Nanobody recognition of PilT

The target is the twitching motility protein PilT from Cysteiniphilum.

Target sequence (possibly a single domain): MYLLDTHYLIWLLYEPQKLSAKLTKIIENTDNDIFFSAMSIFEITIKESIGKLKVAPDFTNHLEESGLQSLPFLADHANWLRTLTLDIHKDPFDRALIAQSAVEGINLITQDRLILEYSNVLRHIKDL

Starting nanobody sequence: EVQVVESGGGLVQPGGSLRLSCAASGFSFSKNAVVIGWYRQAPGNQHERVAIIFPGDFTDYPDSVKGRFTISRDNAKNTGYLQMNSLKSEDTAVYYCAAEGVFMEGPEYWGQGTQVTVSS

In silico complex, binder last:
Amino acid sequence: MYLLDTHYLIWLLYEPQKLSAKLTKIIENTDNDIFFSAMSIFEITIKESIGKLKVAPDFTNHLEESGLQSLPFLADHANWLRTLTLDIHKDPFDRALIAQSAVEGINLITQDRLILEYSNVLRHIKDL
Amino acid sequence: EVQVVESGGGLVQPGGSLRLSCAASGFSFSKNAVVIGWYRQAPGNQHERVAIIFPGDFTDYPDSVKGRFTISRDNAKNTGYLQMNSLKSEDTAVYYCAAEGVFMEGPEYWGQGTQVTVSS
Repeated sequence: MYLLDTHYLIWLLYEPQKLSAKLTKIIENTDNDIFFSAMSIFEITIKESIGKLKVAPDFTNHLEESGLQSLPFLADHANWLRTLTLDIHKDPFDRALIAQSAVEGINLITQDRLILEYSNVLRHIKDL
Repeated sequence: EVQVVESGGGLVQPGGSLRLSCAASGFSFSKNAVVIGWYRQAPGNQHERVAIIFPGDFTDYPDSVKGRFTISRDNAKNTGYLQMNSLKSEDTAVYYCAAEGVFMEGPEYWGQGTQVTVSS
């Protein structure tokens, strides 16, 4: 089971050539469960509202048509953040993805340098 | 320098068809995640978006043109297209093409417009 970060969602739909061959095979294998977070959708809507990103209106539906499954963000995910020392990194969307993937027991897939700073402590964070 | 140029406008009878082209230069559709939009403005009105196409050929249309207008693109030719069918007098306007990156890293580029007139 895999949770893609927000940037990978954009690459999947708009720039699939940027995905590694390994990750592409994982996504294409129907035996794998591939997820996107509601918090990634929230991040996208915020970036659109401030003029930093432009995506299709049906972006979420396009993710689902590609075989990805939506994960809701729950209070138990947010409460997990109380166990995390986050003095280095302040982005609330990154914190939400780290927490959600930890609680759900799934691998967070990212190339984001700031998220990867936690990979030495949080082993579910993967660069594929 | 990035530029976009529209072509294909003209005079057409109600029920007729036109195909507009949006040729881009200085910006590679093949190397960049480019969004292409078509907009129109009739005298005394604000710009209205009539079609938009994202990388991966995802499209969106307002109800006023849905089913009649089709946006497309050819990344190898750096060109976007708007096929307009079943034209109505209400479609009379100057039509503009706009191109921009998904990540909004540069400015939005607009053409000078092409006139479409639907009249008997």

Nothing here is measured: all structures and binding effects are computational predictions.

1. The binder replacements Ala33 to Asn and Asp60 to Ile are computed to be strongly negative for binding against the template, meaning the best design so far, here the starting nanobody. In the template, Ala33 of CDR1 rests against target Glu15, and Asp60 of CDR2 against target Pro57. The variant cannot be placed reliably on the target, so its contacts offer no explanation.

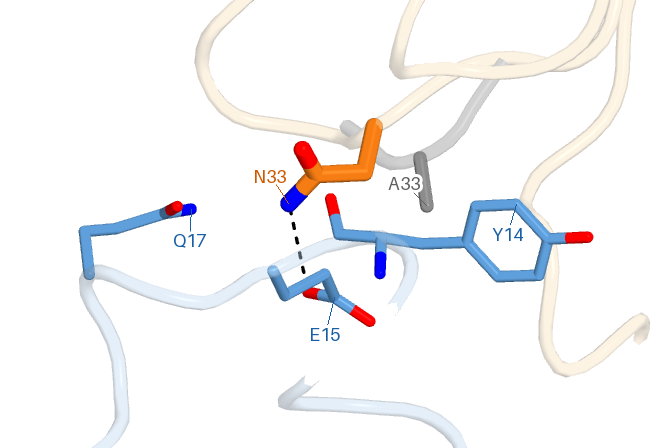
Binder Ala33 to Asn, with the old side chain in gray, the new one in orange and target Tyr14, Glu15 and Gln17 in blue. Throughout, dashed lines are the polar contacts of just the one model drawn; only those that persist from model to model count as bonds in the text.

2. With Phe54 to Ile and Glu100 to Ser on the binder, predicted affinity falls far below the template's. Phe54 of CDR2 lies against target Tyr14 and the target loop from Lys54 to Pro57, while Glu100 of CDR3 forms a salt bridge with target Lys54. No dependable complex emerges. Losing either the broad ring or the complementary charge could account for this.

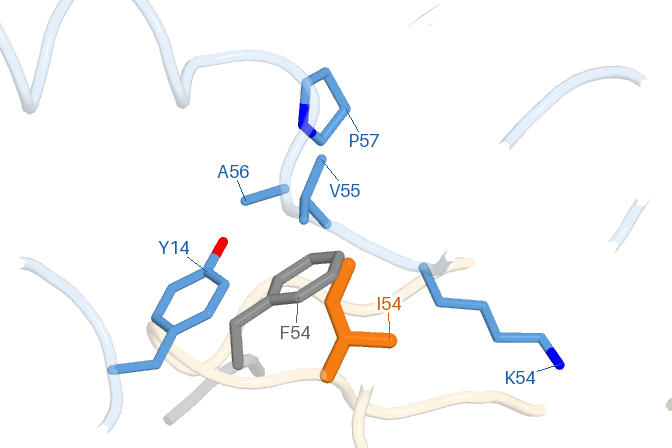
Binder Phe54 to Ile, beside target Tyr14 and Lys54 through Pro57.

3. Relative to the template, Phe54 to Glu with Val102 to Ile is predicted to strongly disfavor complex formation. Binder Val102, in CDR3, touches target Tyr14 and shares a backbone hydrogen bond with target Lys54. The variant's position is uncertain. Ile is chemically close to Val, so the likelier cause is the carboxylate placed on the largely nonpolar patch that binder Phe54 covers.

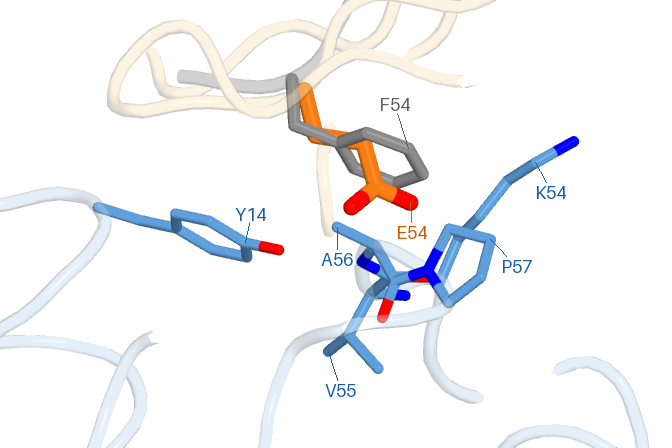
Binder Phe54 to Glu, superimposed on the template's pose near target Tyr14 and Lys54 through Pro57.

4. Phe54 to Tyr and Phe58 to Tyr, both in the binder's CDR2, seem to leave predicted affinity about intact. Binder Phe58 meets target Leu13, Tyr14 and His62, and its replacement gives up only Leu13. Binder Tyr54 likewise keeps its predecessor's partners except for target Lys54. Both sites appear to accept a hydroxyl when the ring is preserved, but without a gain the template stays.

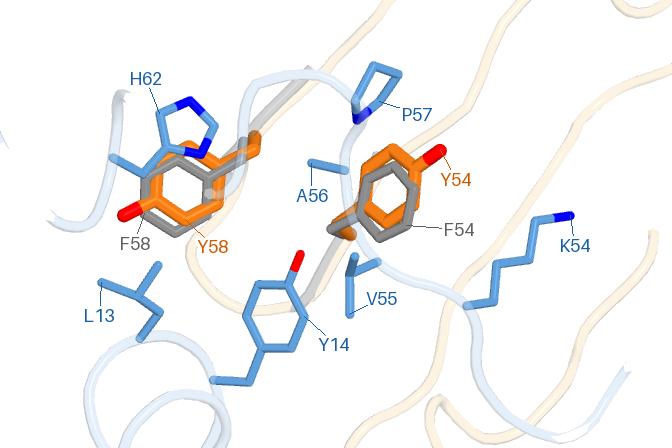
Binder Phe54 to Tyr and Phe58 to Tyr, with target Leu13, Tyr14, Pro57 and His62.

5. Next to the template, the variant with Pro55 to Tyr and Phe103 to Ile is predicted to bind far worse. Binder Pro55 in CDR2 sits against target Tyr14, and Phe103 in CDR3 reaches target His7, Ile10 and Leu53. The variant has no well-defined binding mode. Proline may shape its loop, and Ile may cover less surface than Phe, but these effects cannot be separated.

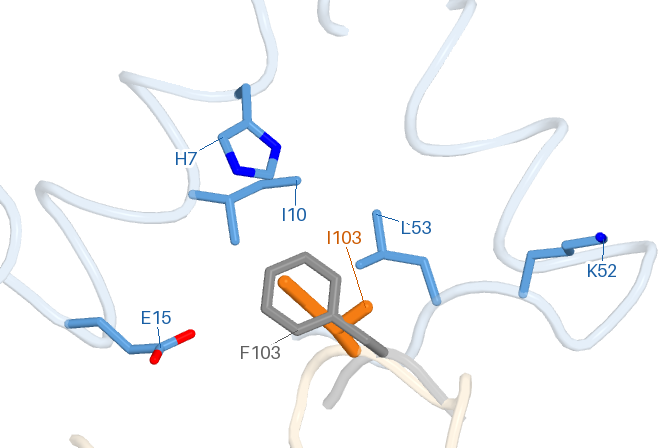
Binder Phe103 to Ile, near target His7, Ile10 and Leu53.

6. Computed against the template, Phe54 to Tyr with Met104 to Gly is roughly flat for binding, and neither is retained. Binder Tyr54 keeps all the partners of Phe. Binder Met104, in CDR3, lies along the target loop from Gly51 to Lys54, whereas Gly only grazes target Gly51 and Lys52. The long side chain therefore seems to contribute little, unless the tyrosine compensates for its loss.

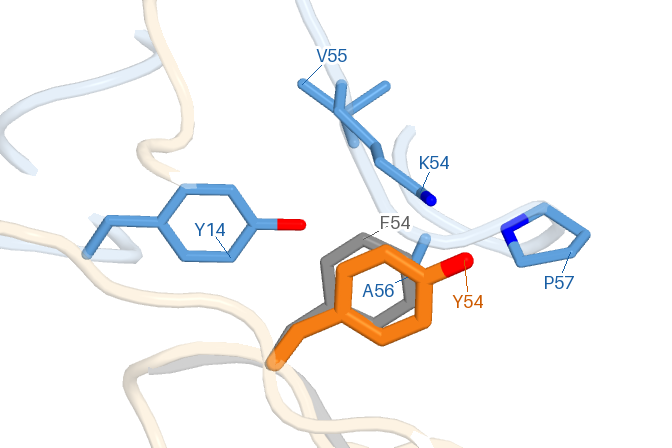
Binder Phe54 to Tyr, with target Tyr14 and Lys54 through Pro57.

7. With Phe58 to Met and Met104 to Pro on the binder, modelled affinity drops sharply from the template's. The first replacement removes the ring beside target Leu13, Tyr14 and His62, and the second constrains the CDR3 backbone and removes an amide hydrogen. No trustworthy structure results. Since Gly is tolerated at binder position 104, any harm from Pro more plausibly comes from its backbone than from the absence of Met.

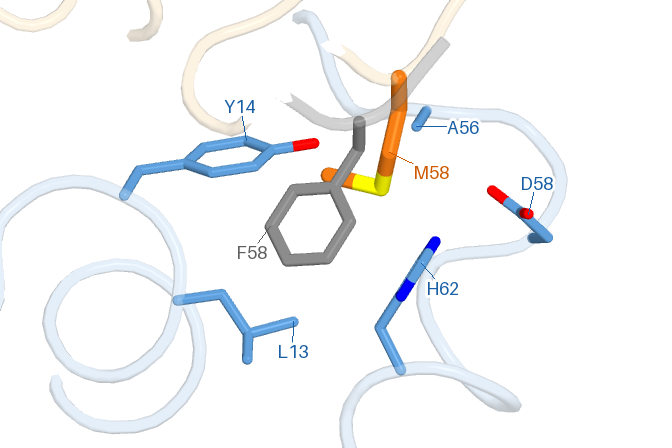
Binder Phe58 to Met, facing target Leu13, Tyr14 and His62.

8. Relative to the template, Gly56 to Phe with Phe58 to Trp is expected to disfavor the complex heavily. Binder Gly56 only brushes target Leu13, which binder Phe58 already contacts. Both replacements add bulk to this part of CDR2, and the first also sacrifices glycine's backbone freedom. Crowding is a reasonable inference, although the variant is too poorly placed to confirm it.

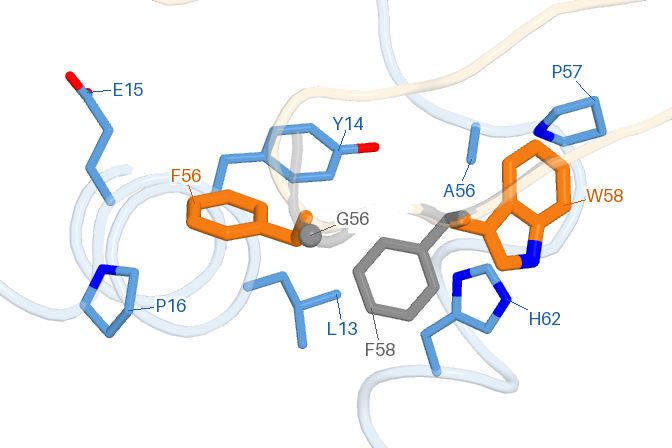
Binder Gly56 to Phe and Phe58 to Trp, overlaid on the template's pose near target Leu13, Tyr14 and His62.

9. Val102 to Tyr and Met104 to Leu seem to enhance predicted affinity, and this variant becomes the template. Binder Tyr102 preserves the contact with target Tyr14 and the backbone bond to target Lys54. It also reaches target Ile10, Leu53 and Glu15, hydrogen bonding to the last. Binder Leu104 follows the same loop as Met and adds a backbone hydrogen bond to target Lys52.

   Elsewhere, binder Val35 loses contact with target Lys54, and binder Phe103 with target Ile10, while framework Arg49 of the binder no longer sits near the like charge of target Lys54. Broader packing and the new hydrogen bonds plausibly explain the gain, which belongs to the pair.

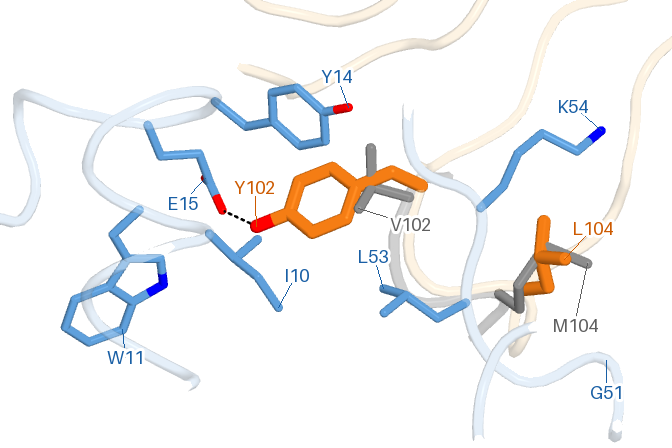
Binder Val102 to Tyr and Met104 to Leu, with target Ile10, Tyr14, Glu15, Leu53 and Lys54.

10. Next to the new template, the variant with Phe54 to Arg and Phe58 to Leu is modelled as binding far worse. Both CDR2 rings that contact target Tyr14 disappear, and no convincing complex is found. As in steps 2 and 3, a nonaromatic residue at binder position 54 accompanies a large loss, although always with a second replacement present.

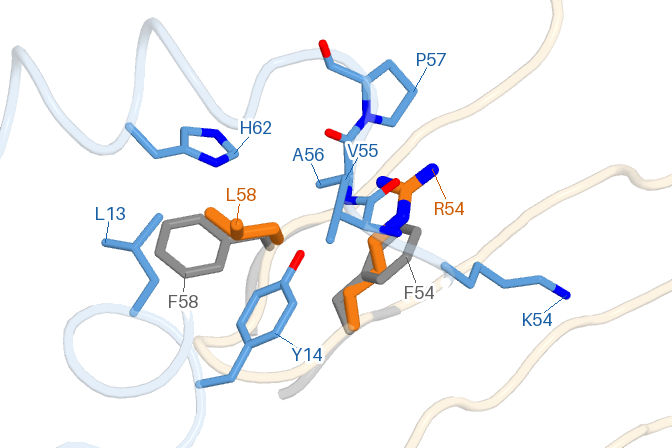
Binder Phe54 to Arg and Phe58 to Leu, superimposed on the template's pose beside target Leu13, Tyr14, Lys54 and His62.

11. Computed against the template, Tyr102 to Leu with Phe103 to Gly is strongly negative for binding. Leu cannot reproduce the tyrosine's hydrogen bond to target Glu15, and Gly has no side chain to lay against target Leu53. The variant's placement is unresolved. Removing these neighboring rings may both shrink the contact surface and loosen CDR3.

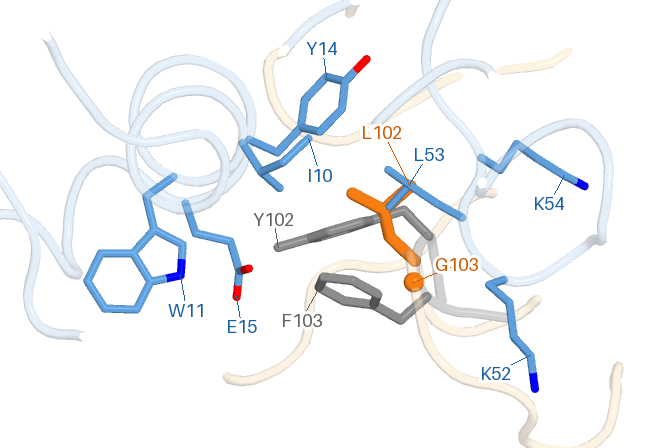
Binder Tyr102 to Leu and Phe103 to Gly, near target Ile10, Tyr14, Glu15 and Leu53.

12. With Ala33 to Arg and Phe103 to Asp on the binder, predicted affinity decreases relative to the template. Arg33 gains a salt bridge to target Glu15 but also approaches the positive target Lys18. Asp103 only skims target Lys52 and Leu53. Binder Leu104 loses its backbone bond to target Lys52, and binder Arg49 again nears target Lys54. The new salt bridge apparently cannot repay the lost packing and these other costs.

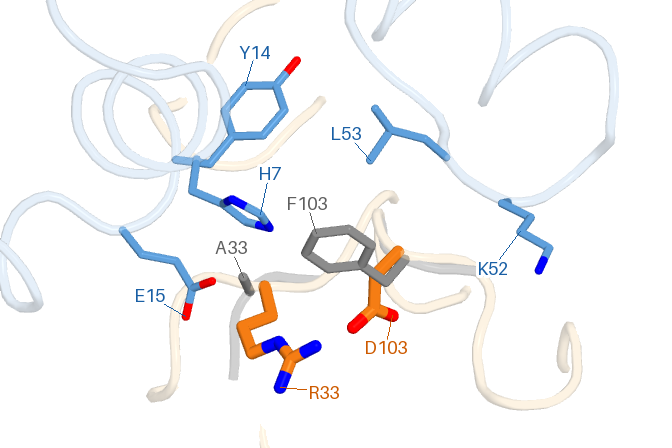
Binder Ala33 to Arg and Phe103 to Asp, with target Glu15, Lys52 and Leu53.

13. Relative to the template, Tyr102 to Arg with Phe103 to Leu is predicted to disfavor association severely. Arg could in principle pair with target Glu15, and Leu remains hydrophobic, yet no reliable arrangement appears. A charge may be poorly suited to the surface formed by target Ile10, Tyr14 and Leu53, or binder position 103 may need its ring.

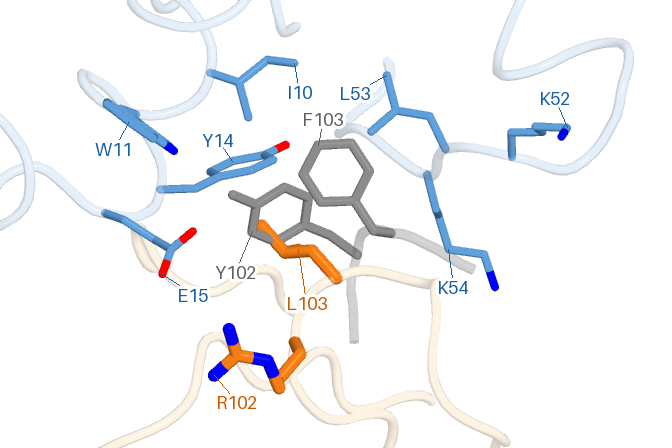
Binder Tyr102 to Arg and Phe103 to Leu, overlaid on the template's pose near target Ile10, Tyr14, Glu15 and Leu53.

14. Val34 to Ala and Phe103 to Tyr seem to enhance computed affinity, and both enter the template. Binder position 34, in CDR1, has no persistent target contact before or after, and Tyr103 rests on target Leu53 as Phe does. The only new interaction is the approach of binder Arg49 to the like-charged target Lys54. The contacts do not explain this gain.

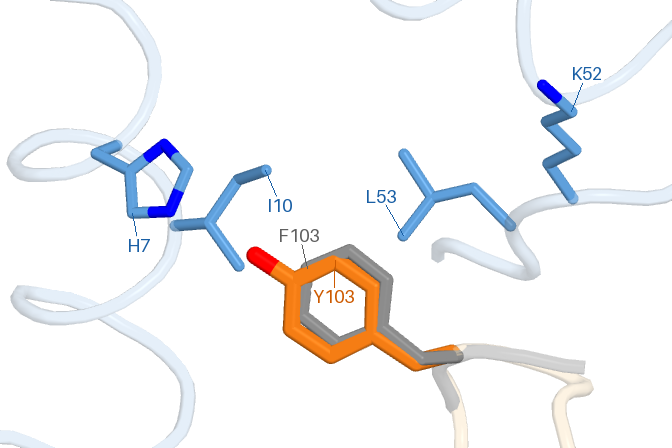
Binder Phe103 to Tyr, beside target His7, Ile10, Lys52 and Leu53.

15. Next to this template, the variant with Pro55 to Phe and Phe58 to Lys is expected to bind far worse. A large ring replaces the compact proline beside target Tyr14, and a flexible cation replaces the ring against target Leu13, Tyr14 and His62. The modelled complex is too uncertain to interpret, but either replacement could disturb the fit of CDR2.

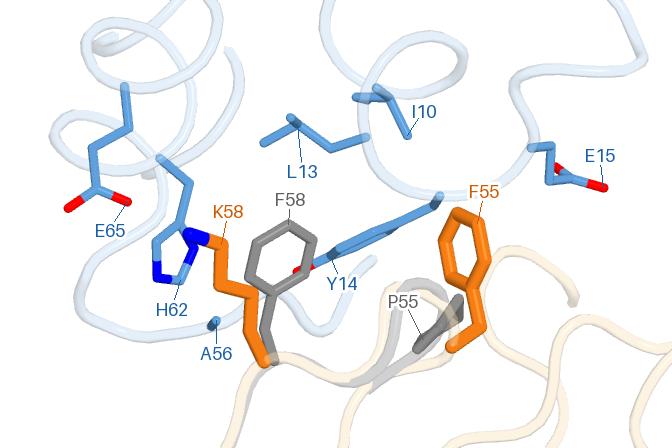
Binder Pro55 to Phe and Phe58 to Lys, superimposed on the template's pose with target Leu13, Tyr14 and His62.

16. Computed against the template, Phe58 to Tyr with Tyr102 to Ile is positive for binding, and both are carried forward. Binder Tyr58 holds target Leu13, Tyr14 and His62. Binder Ile102 retains only the contact with target Tyr14 and the backbone bond to target Lys54, but binder Tyr103 now reaches target Ile10 and Glu15 and takes over the hydrogen bond to Glu15. The smaller residue may make room for its neighbor, though a contribution from Tyr58 cannot be excluded. Acceptance of Ile here also supports the reading of step 3.

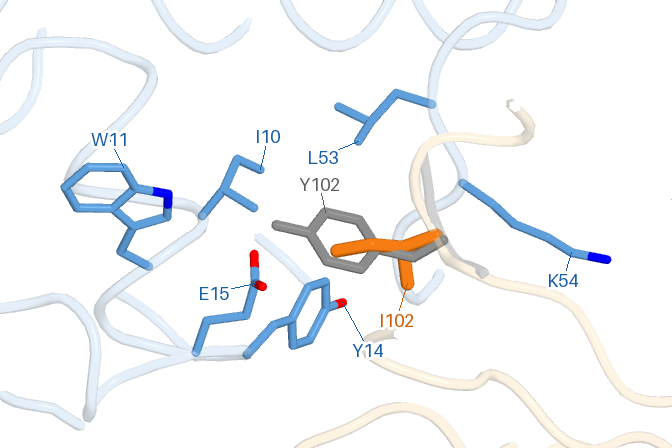
Binder Tyr102 to Ile, with target Ile10, Tyr14, Glu15 and Lys54.

17. With Ala33 to Lys and Pro55 to Asp on the binder, predicted affinity falls far below the template's. Lys offers a complementary charge to target Glu15, but Asp puts a carboxylate where proline meets target Tyr14 and relaxes the backbone. No credible binding geometry is obtained. The result resembles steps 5 and 15, suggesting a role for binder Pro55 without isolating it.

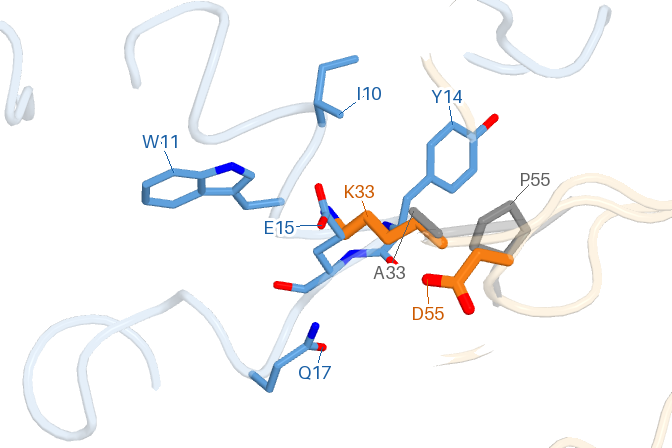
Binder Ala33 to Lys and Pro55 to Asp, overlaid on the template's pose near target Tyr14, Glu15 and Gln17.

The best design overall is the template from step 16, which differs from the start by Val34 to Ala, Phe58 to Tyr, Val102 to Ile, Phe103 to Tyr and Met104 to Leu. It is predicted to bind far better than the starting nanobody, and its interface is modelled with confidence.

Final sequence: EVQVVESGGGLVQPGGSLRLSCAASGFSFSKNAAVIGWYRQAPGNQHERVAIIFPGDYTDYPDSVKGRFTISRDNAKNTGYLQMNSLKSEDTAVYYCAAEGIYLEGPEYWGQGTQVTVSS

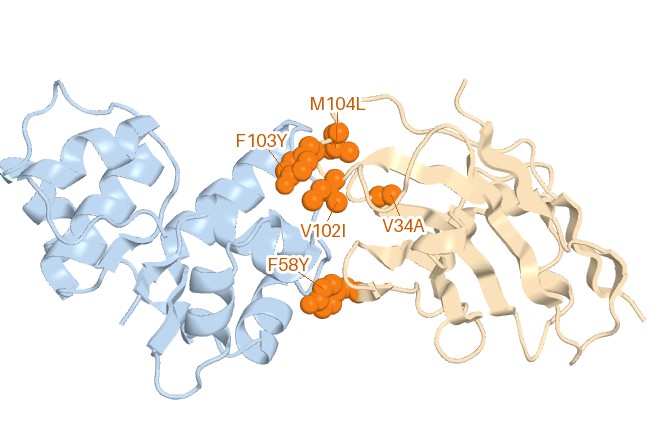
The final complex, with the target in pale blue, the binder in pale orange and the side chains that differ from the start as orange spheres.

The predictions favor a binder that grips target Tyr14 and the target loop from Gly51 to Pro57 with CDR2 and CDR3. Because every step pairs two replacements, preferences at single positions remain inferences. In CDR2 they are for Phe or Tyr at 54 and 58, with Pro55 and Gly56 preserved.

In CDR3, the favored arrangement keeps the salt bridge from Glu100 and the backbone hydrogen bond from position 102, both to target Lys54. Binder position 103 is best aromatic, and a tyrosine at 102 or 103 can hydrogen bond to target Glu15, with Ile102 beside Tyr103 in the best design. Binder position 104 is more permissive, accepting Leu, Met or even Gly.

The predictions argue against charges at binder positions 54, 55, 58, 102 and 103, against removing the rings at 54, 58 or 103, and against Pro at 104 or large additions of bulk at 56 and 58 together. Neither variant with a positive residue at binder position 33 improves on its template. On this surface, predicted binding benefits more from preserving aromatic packing and adding hydrogen bonds than from trading that packing for new charge pairs.